How does a protein get a grip on the edge of a β-strand and the side of a charged helix at once? The strand offers backbone groups that need well-aligned hydrogen-bond partners, while the helix mixes acids and bases, which are costly to pull out of water, with a greasy tryptophan. That is the problem posed by our target, an N-acetyltransferase domain-containing protein from Leifsonia, possibly a single domain of the full protein.

Here is the target: MSETTIRRNDEGGRYELSIDGEIAGYADFRQQPGSIIVTHTQTLRDFKGHGVATRLTEWMLADARDRGERVVPKCPFLVEYLETHHQFDDIIDRG

And here is our starting binder, a nanobody: EVQLVESGGGLVQPGGSLRLSCAASGRITNIYEMGWYRQAPGKGRELVAGINLIVGSAGYADSVKGRFTISRDNAKNTLYLQMNSLRPEDTAVYYCAFILASKEENILRLYFYWGQGTLVTVSS

Computed backbone of the complex, before any changes:
């Protein structure tokens, strides 16, 4: 059984995805009142399946919604994801 | 402690159909995703179709869109893959996966459980 973890690192300003204890990807954000600006997404290692970047993005959006935060999408991967996935449109602040 | 058993594979002619089943048993709680993956000889394991229960969406690889349909029976903890218009390039071992989640305030943990695989051969 492999273990994937996704966590929000508030001190580092990023969401981190780890596979078996190793960082595989992250999404950087800047904290604003009531929102986060997602500025960069990096995949250090891909794993077949839903992919590191996709899982990271989906959890980040779900977590932001749970926290009552809006998301300002400034990284290319997230902008592209939102063009084809609309389930999070209620929390997206395009500016 | 989750056990997955795939069935429904076999030999079929091009243009034919198969229905794969994945029966899950054991303690099945907090399902994050369920999916079908395949691995052709000499290739890596790739996602074919998946259901993400957190975001509420089903997704398909481009190569199977319009031909394959993923579905589930909640009462039986059973995942299905209906495969229509089969092609020789669909030949692979098909694996079922259940991904269970454990969530804390700032962290999500995902645990992957795999079945043994079922062979699908599409040939004249």
């Amino acid at each position: 059984m492999s273990e994937t973890t996704i966590r929000r690192n508030d001190e580092g300003g990023r969401y981190e995805l780890s596979i078996d204890g190793e960082i595989a990807g992250y999404a950087d954000f800047r904290q604003q009142p009531g929102s986060i600006i997602v500025t960069h997404t990096q995949t250090l290692r891909d794993f077949k399946g839903h992919g590191v970047a996709t899982r990271l993005t989906e959890w980040m959006l779900a977590d932001a919604r749970d926290r009552g935060e809006r998301v300002v999408p400034k990284c290319p991967f997230l902008v592209e994801y939102l063009e084809t996935h609309h389930q999070f449109d209620d929390i997206i602040d395009r500016g | 402690e989750v056990q997955l058993v795939e069935s429904g594979g076999g030999l079929v002619q091009p243009g034919g159909s198969l229905r794969l089943s994945c029966a899950a048993s054991g303690r099945i709680t907090n399902i994050y995703e369920m999916g079908w993956y395949r691995q052709a000889p000499g290739k890596g394991r790739e996602l074919v179709a998946g259901i993400n229960l957190i975001v509420g969406s089903a997704g398909y690889a481009d190569s199977v869109k319009g031909r394959f349909t993923i579905s589930r029976d909640n009462a039986k903890n059973t995942l299905y893959l209906q495969m229509n218009s089969l092609r020789p390039e669909d030949t692979a071992v098909y694996y079922c996966a259940f991904i269970l989640a454990s969530k804390e305030e700032n962290i999500l943990r995902l645990y992957f459980y795999w079945g043994q695989g079922t062979l699908v051969t599409v040939s004249s």

Every structure here is predicted, and each verdict on binding is computed from the modelled interface, with nothing measured. Numbering runs sequentially along each chain, without an antibody scheme.

At the start, the binder's CDR3 loop lies along the target's first strand, with Asn106, Leu108 and Leu110 making backbone hydrogen bonds to target Arg8, Ile6 and Thr4. On the helix, binder Glu33 pairs with target Arg55, and binder Asn52 hydrogen-bonds to target Glu58. Edits are always to the binder, and each design is built on the running best and compared with it.

We begin with I107W+L110F, and the predicted effect is strongly negative. In CDR3, Ile107 rests against target Thr5 and Leu110 against target Thr4. With aromatic rings in both places, the binder can no longer be placed reliably. Crowding along the strand is plausible, though either ring could be responsible.

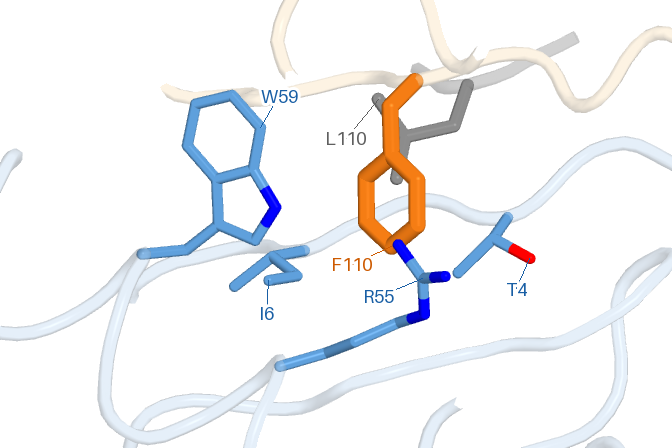
L110F beside target Thr4, Ile6, Arg55 and Trp59, with the old side chain in gray, the new in orange and target residues in blue. Throughout, dashed lines are the polar contacts of just the one model drawn; the discussion ignores those that don't recur across predictions.

E33H+N106Q is predicted to diminish binding. Glu33, in CDR1, has a salt bridge to target Arg55 that histidine cannot reproduce. Asn106 hydrogen-bonds to target Arg67, and glutamine carries the same amide one carbon farther out. The new pose is uncertain, so charge and reach both remain suspects.

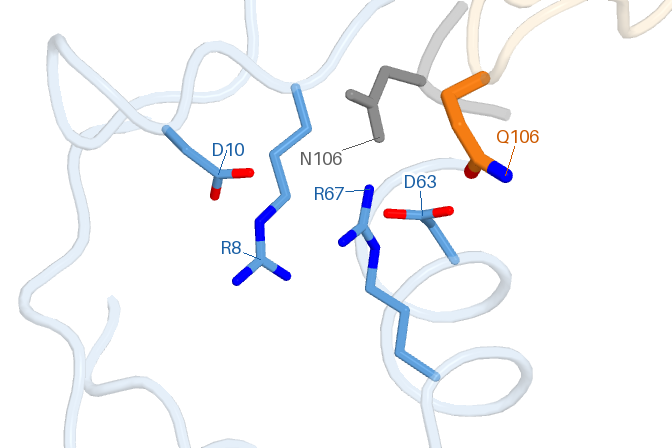
N106Q with target Arg8, Asp10, Asp63 and Arg67.

With L110I+F112I, predicted affinity falls. Isoleucine moves the branch point of Leu110 next to the backbone, which may alter its fit against target Thr4. Phe112, farther along CDR3, only grazes the start of the target chain and Arg55. No dependable pose emerges to show which change matters.

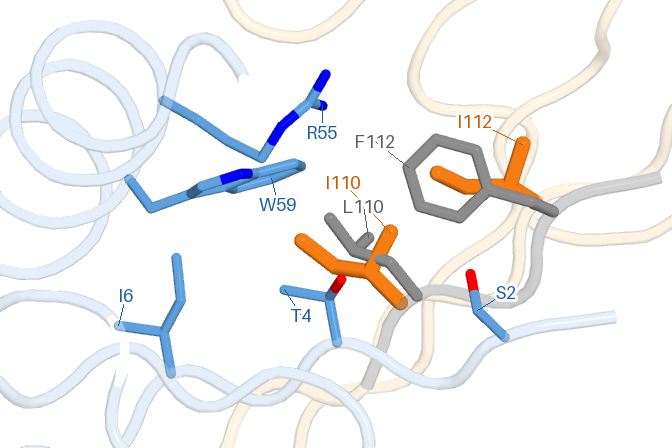
L110I and F112I near target Ser2, Thr4, Ile6, Arg55 and Trp59.

Next comes R109Q+L110N, predicted to be very harmful. Arg109 forms a salt bridge with target Glu3 and leans on target Thr5. This design removes that charge and makes the greasy Leu110 polar, changing neighbors on both faces of the binder's strand. The complex loses any well-defined arrangement.

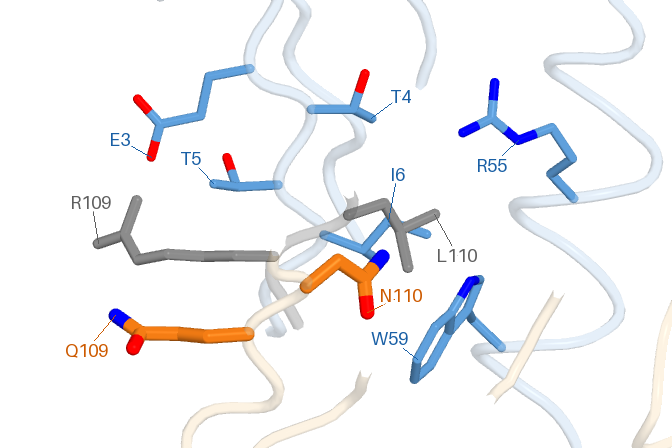
R109Q and L110N along target Glu3, Thr4, Thr5 and Ile6.

For I54V+R109E, the predicted effect is negative. Ile54, in CDR2, just brushes target Ala62, and valine is shorter still. Glutamate at 109 puts an acid where arginine paired with target Glu3. Repulsion is a reasonable inference, but the pose is too uncertain to confirm it.

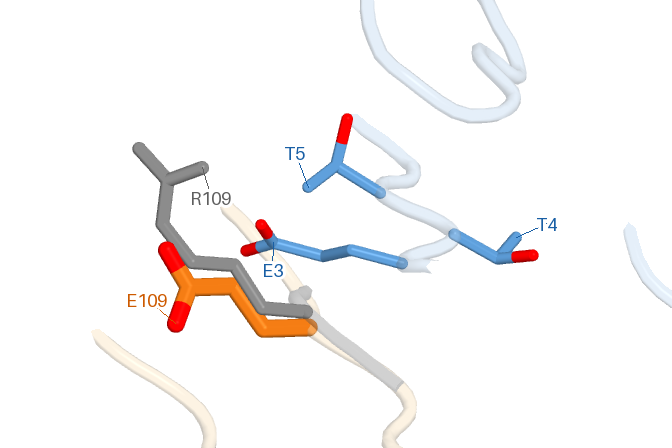
R109E facing target Glu3, Thr4 and Thr5.

L110T+Y111L is predicted to be harmful. Threonine offers target Thr4 less nonpolar surface than Leu110 does, and leucine replaces the ring that Tyr111 lays against target Met1 and Glu3. We get no trustworthy placement from which to read new contacts.

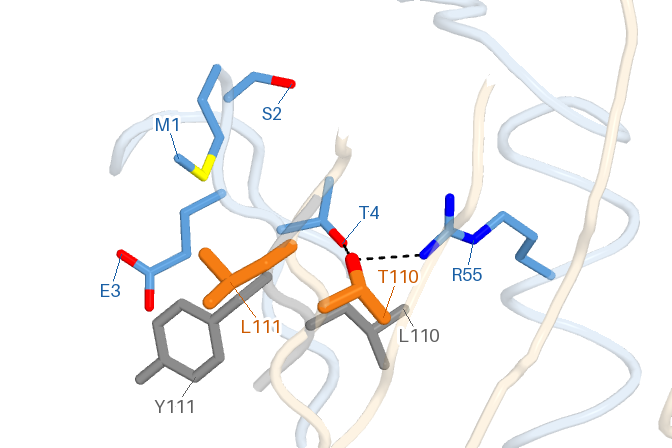
L110T and Y111L near target Met1, Glu3, Thr4 and Arg55.

Now take L110T+Y111T, where predicted affinity falls sharply. The same contacts with target Met1, Glu3 and Thr4 are at stake, and the pose is again unresolved. Only position 111 differs from the previous design, so alongside Thr110, threonine fares worse there than leucine. Neither design tests that position with Leu110 intact.

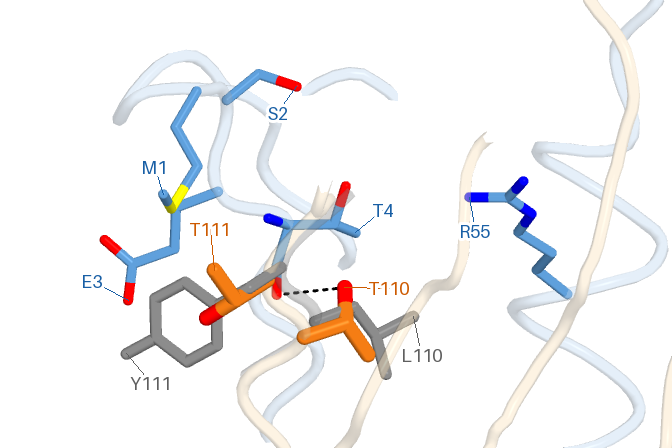
L110T and Y111T near target Met1, Glu3, Thr4 and Arg55.

I31L+I107T is predicted to boost binding greatly, and it becomes the running best. Position 31, in CDR1, makes no lasting contact as either residue. At 107, isoleucine's packing against target Thr5 gives way to threonine's light touch on target Thr5, Ile6, Arg7 and Trp59. A small, polar, strand-friendly residue may suit this spot, but the contacts do not explain the gain, and either edit could contribute.

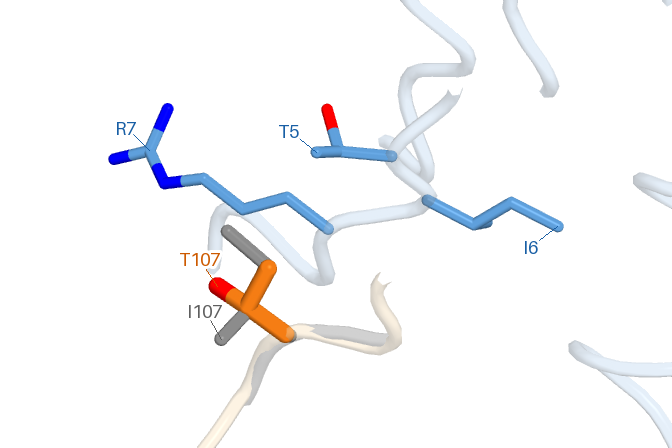
I107T beside target Thr5, Ile6 and Arg7.

With both edits carried forward, we try E33K+F112P, and the predicted effect is heavily negative. In the running best, binder Glu33 and Phe112 both contact target Arg55. Lysine would set a positive charge against that arginine, while proline removes an aromatic ring and a backbone NH. Either could explain why no credible pose remains.

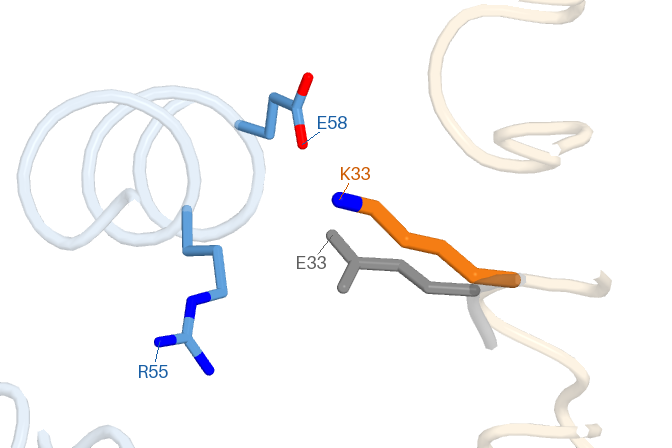
E33K with target Arg55 and Glu58.

G56A+T107H is predicted to diminish binding greatly. Gly56, in CDR2, lies lightly against target Gln87, and alanine would restrict its backbone freedom. Histidine brings a ring back to 107, near target Thr5 and Arg7. As with tryptophan there, the binder's placement becomes unreliable, which hints that bulk is unwelcome.

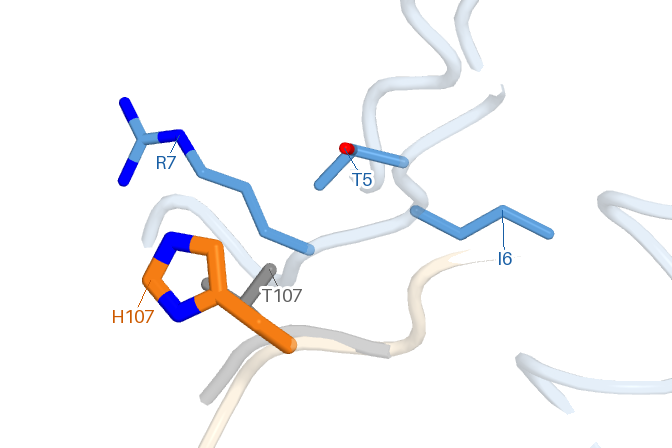
T107H beside target Thr5, Ile6 and Arg7.

With I54Y+A58I, predicted affinity rises, giving us a new running best. Where Ile54 only skimmed target Ala62, tyrosine lies against both Ala62 and Trp59 and hydrogen-bonds to target Asp66. A ring tipped with a hydroxyl suits a greasy patch bordered by an acid. Binder Ser57 also gains a hydrogen bond to target Glu58. Binder position 58 stays clear of the target, so tyrosine is the likelier contributor, though it is not tested alone.

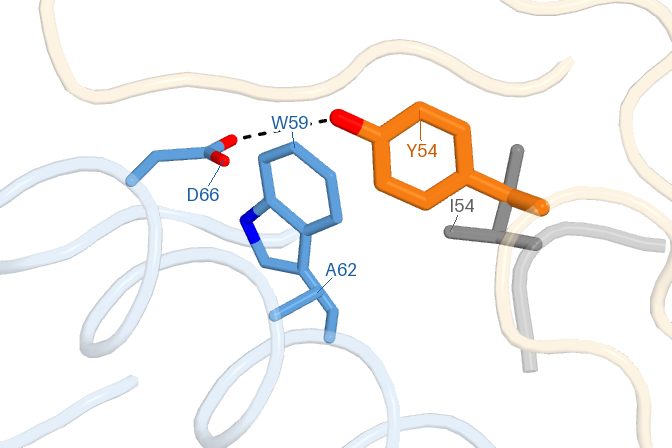
I54Y with target Trp59, Ala62 and Asp66.

Keeping Tyr54 and Ile58, we turn to E33D+L110H, which is predicted to be severely harmful. Aspartate retains the charge of Glu33 but has less reach toward target Arg55. Histidine puts a polar ring where Leu110 now nestles against target Thr4 and Arg55. Both edits threaten contacts with the same arginine, and the pose dissolves into uncertainty.

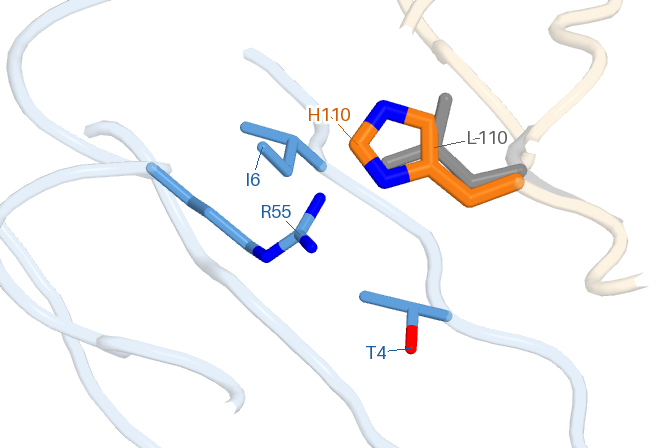
L110H among target Thr4, Ile6 and Arg55.

Y54V+N106G has a large negative predicted effect. Valine gives up the tyrosine's contacts with target Trp59, Ala62 and Asp66. Glycine loses both the backbone bond to target Arg8 and the hydrogen bond to target Arg67, perhaps because the loop becomes floppier. Binder Tyr32 also comes away from target Trp59, so the hold loosens on helix and strand alike.

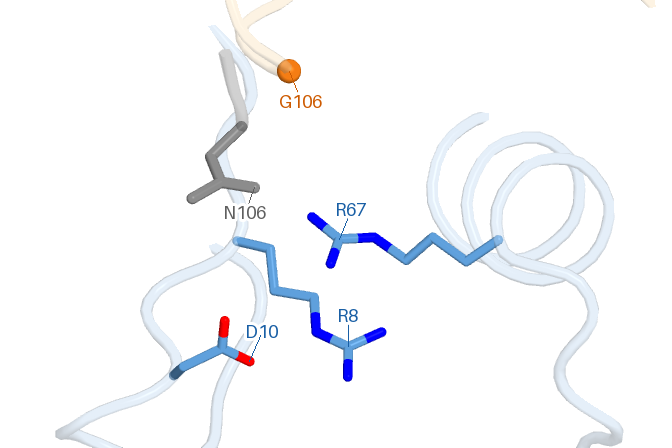
N106G near target Arg8, Asp10 and Arg67.

For S57Y+R109Y, predicted affinity falls. Tyr57, in CDR2, stacks against target His85 and hydrogen-bonds to it, but serine's bond to target Glu58 is gone. Tyr109 keeps the contact with target Thr5 and forfeits the salt bridge to Glu3. Binder Val55 also loses its backbone bond to target Gln87. The new contacts apparently fail to repay these losses.

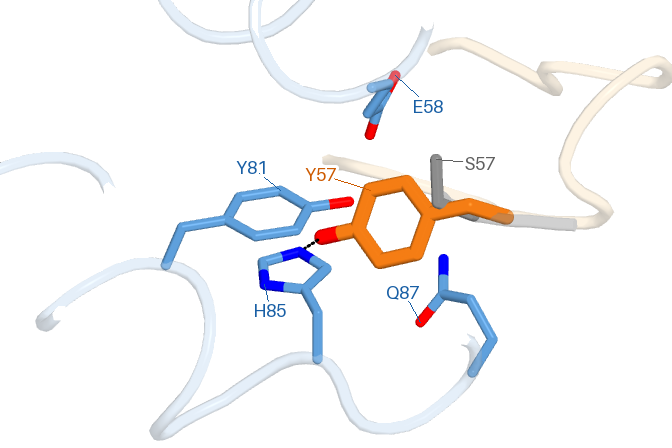
S57Y with target Glu58, Tyr81, His85 and Gln87.

S57R+N106L is predicted to diminish binding substantially. Arg57 forms a salt bridge with target Glu58 and touches target Thr54 and His85. Leu106 preserves the backbone bond to target Arg8, but its side chain cannot hydrogen-bond to Arg67. Meanwhile, binder Tyr32 leaves target Trp59, and binder Leu110 leaves target Arg55. An added salt bridge is no guarantee of a better interface.

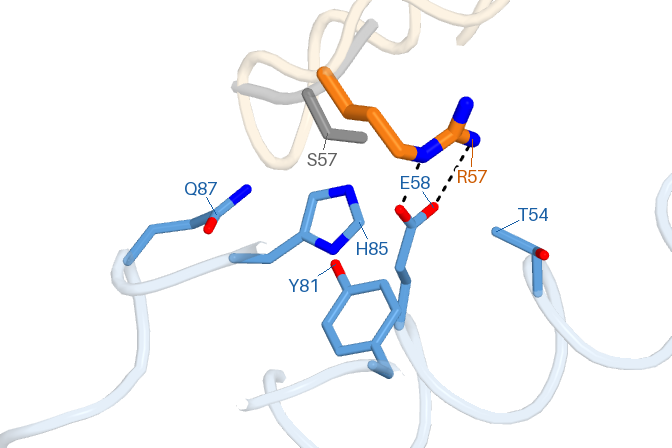
S57R with target Thr54, Glu58, Tyr81, His85 and Gln87.

The predicted effect of V55K+F112R is negative. Val55 sits against target Glu58 and Phe88, and lysine trades that packing and the backbone bond to target Gln87 for a salt bridge to Glu58. Arg112 makes a backbone bond with target Ser2 but brings its positive charge near target Arg55. Binder Tyr37 and Asn52 lose their hydrogen bonds to target Arg55 and Glu58, suggesting that the new charges disturb an existing network.

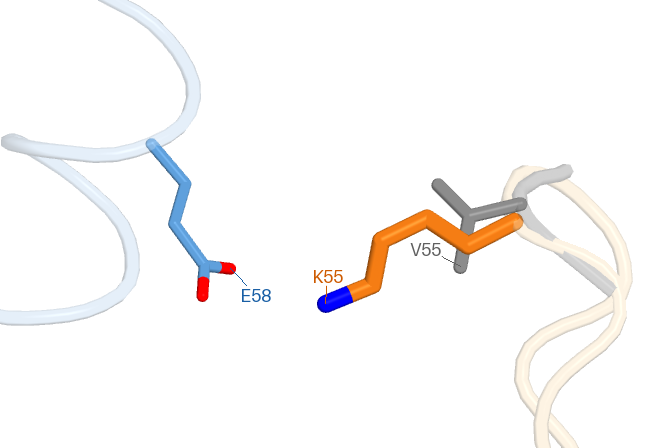
V55K beside target Glu58, with the old binder superimposed on the new pose.

R109I+Y111T is predicted to be helpful, and it takes over as the running best. Ile109 gives up the salt bridge and instead rests against target Glu3. Thr111 contacts target Met1 where tyrosine lay against Glu3, and binder Thr107 settles onto target Thr5. Both new residues branch at the β-carbon, a shape that favors strands and may steady this pairing. So the salt bridge is dispensable here, and the earlier setback with Thr111 seems to depend on its context, which included L110T.

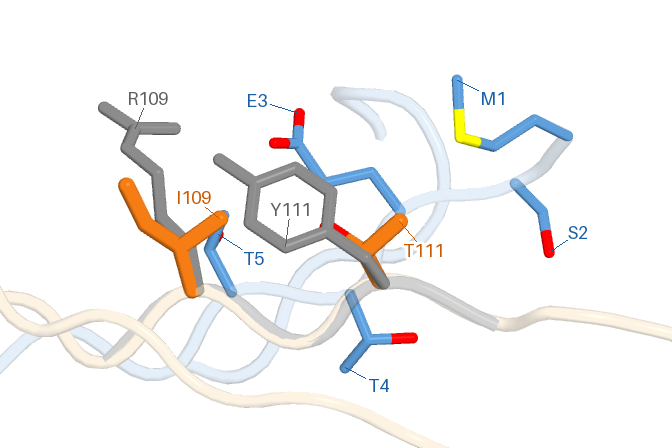
R109I and Y111T along target Met1, Ser2, Glu3, Thr4 and Thr5.

Building on that, Y32R+F112Y makes predicted affinity fall steeply. Arginine replaces the CDR1 ring that lies against target Trp59. Phe112, whose backbone now bonds to target Ser2, gains a hydroxyl that may be hard to accommodate. With no convincing pose, we cannot divide the blame.

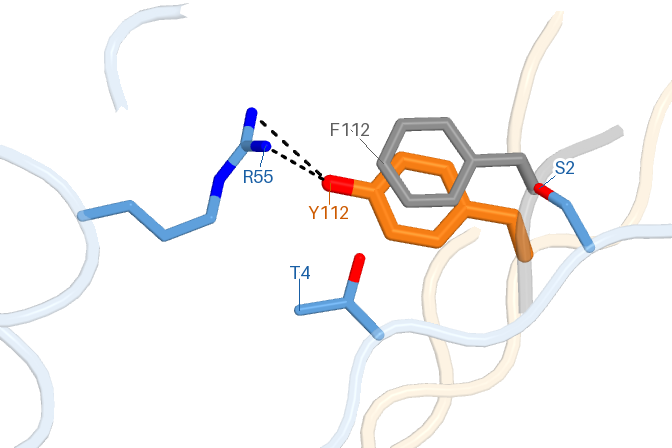
F112Y near target Ser2, Thr4 and Arg55.

The overall best therefore carries I31L+I54Y+A58I+I107T+R109I+Y111T. Its modelled interface is confident, and its predicted binding is far better than that of the starting nanobody.

Here is its sequence: EVQLVESGGGLVQPGGSLRLSCAASGRITNLYEMGWYRQAPGKGRELVAGINLYVGSIGYADSVKGRFTISRDNAKNTLYLQMNSLRPEDTAVYYCAFILASKEENTLILTFYWGQGTLVTVSS

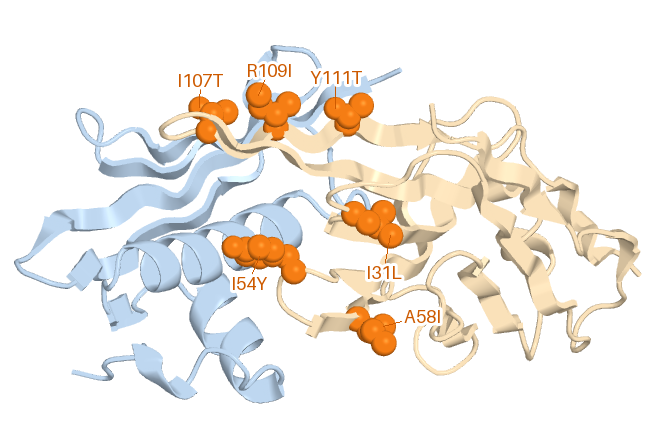
The final complex, with the target in pale blue, the binder in pale orange and the side chains that differ from the start as orange spheres.

So what does this target want? Since the edits came in pairs, these preferences are inferences. The predictions favor a CDR3 that extends the target's sheet, with binder positions 106, 108, 110 and 112 bonding to the backbone of target Arg8, Ile6, Thr4 and Ser2. They favor asparagine at 106 to reach target Arg67, leucine at 110 against target Thr4 and Arg55, and phenylalanine at 112. Every design that replaces one of those three fares worse. Between them, compact β-branched residues do well: Thr107, Ile109 and Thr111.

On the helix, the favored design gathers binder Tyr32, Tyr54 and Leu108 around target Trp59, with the Tyr54 hydroxyl reaching target Asp66. It answers target Arg55 with binder Glu33, and surrounds target Glu58 with the neutral Asn52, Val55 and Ser57.

The predictions discourage rings at 107, positive charges near target Arg55, and long basic side chains at binder 55 or 57, even when they form a salt bridge. What they favor is a well-fitted strand, aromatic cover for the tryptophan, and polar groups of just the length to reach their partners.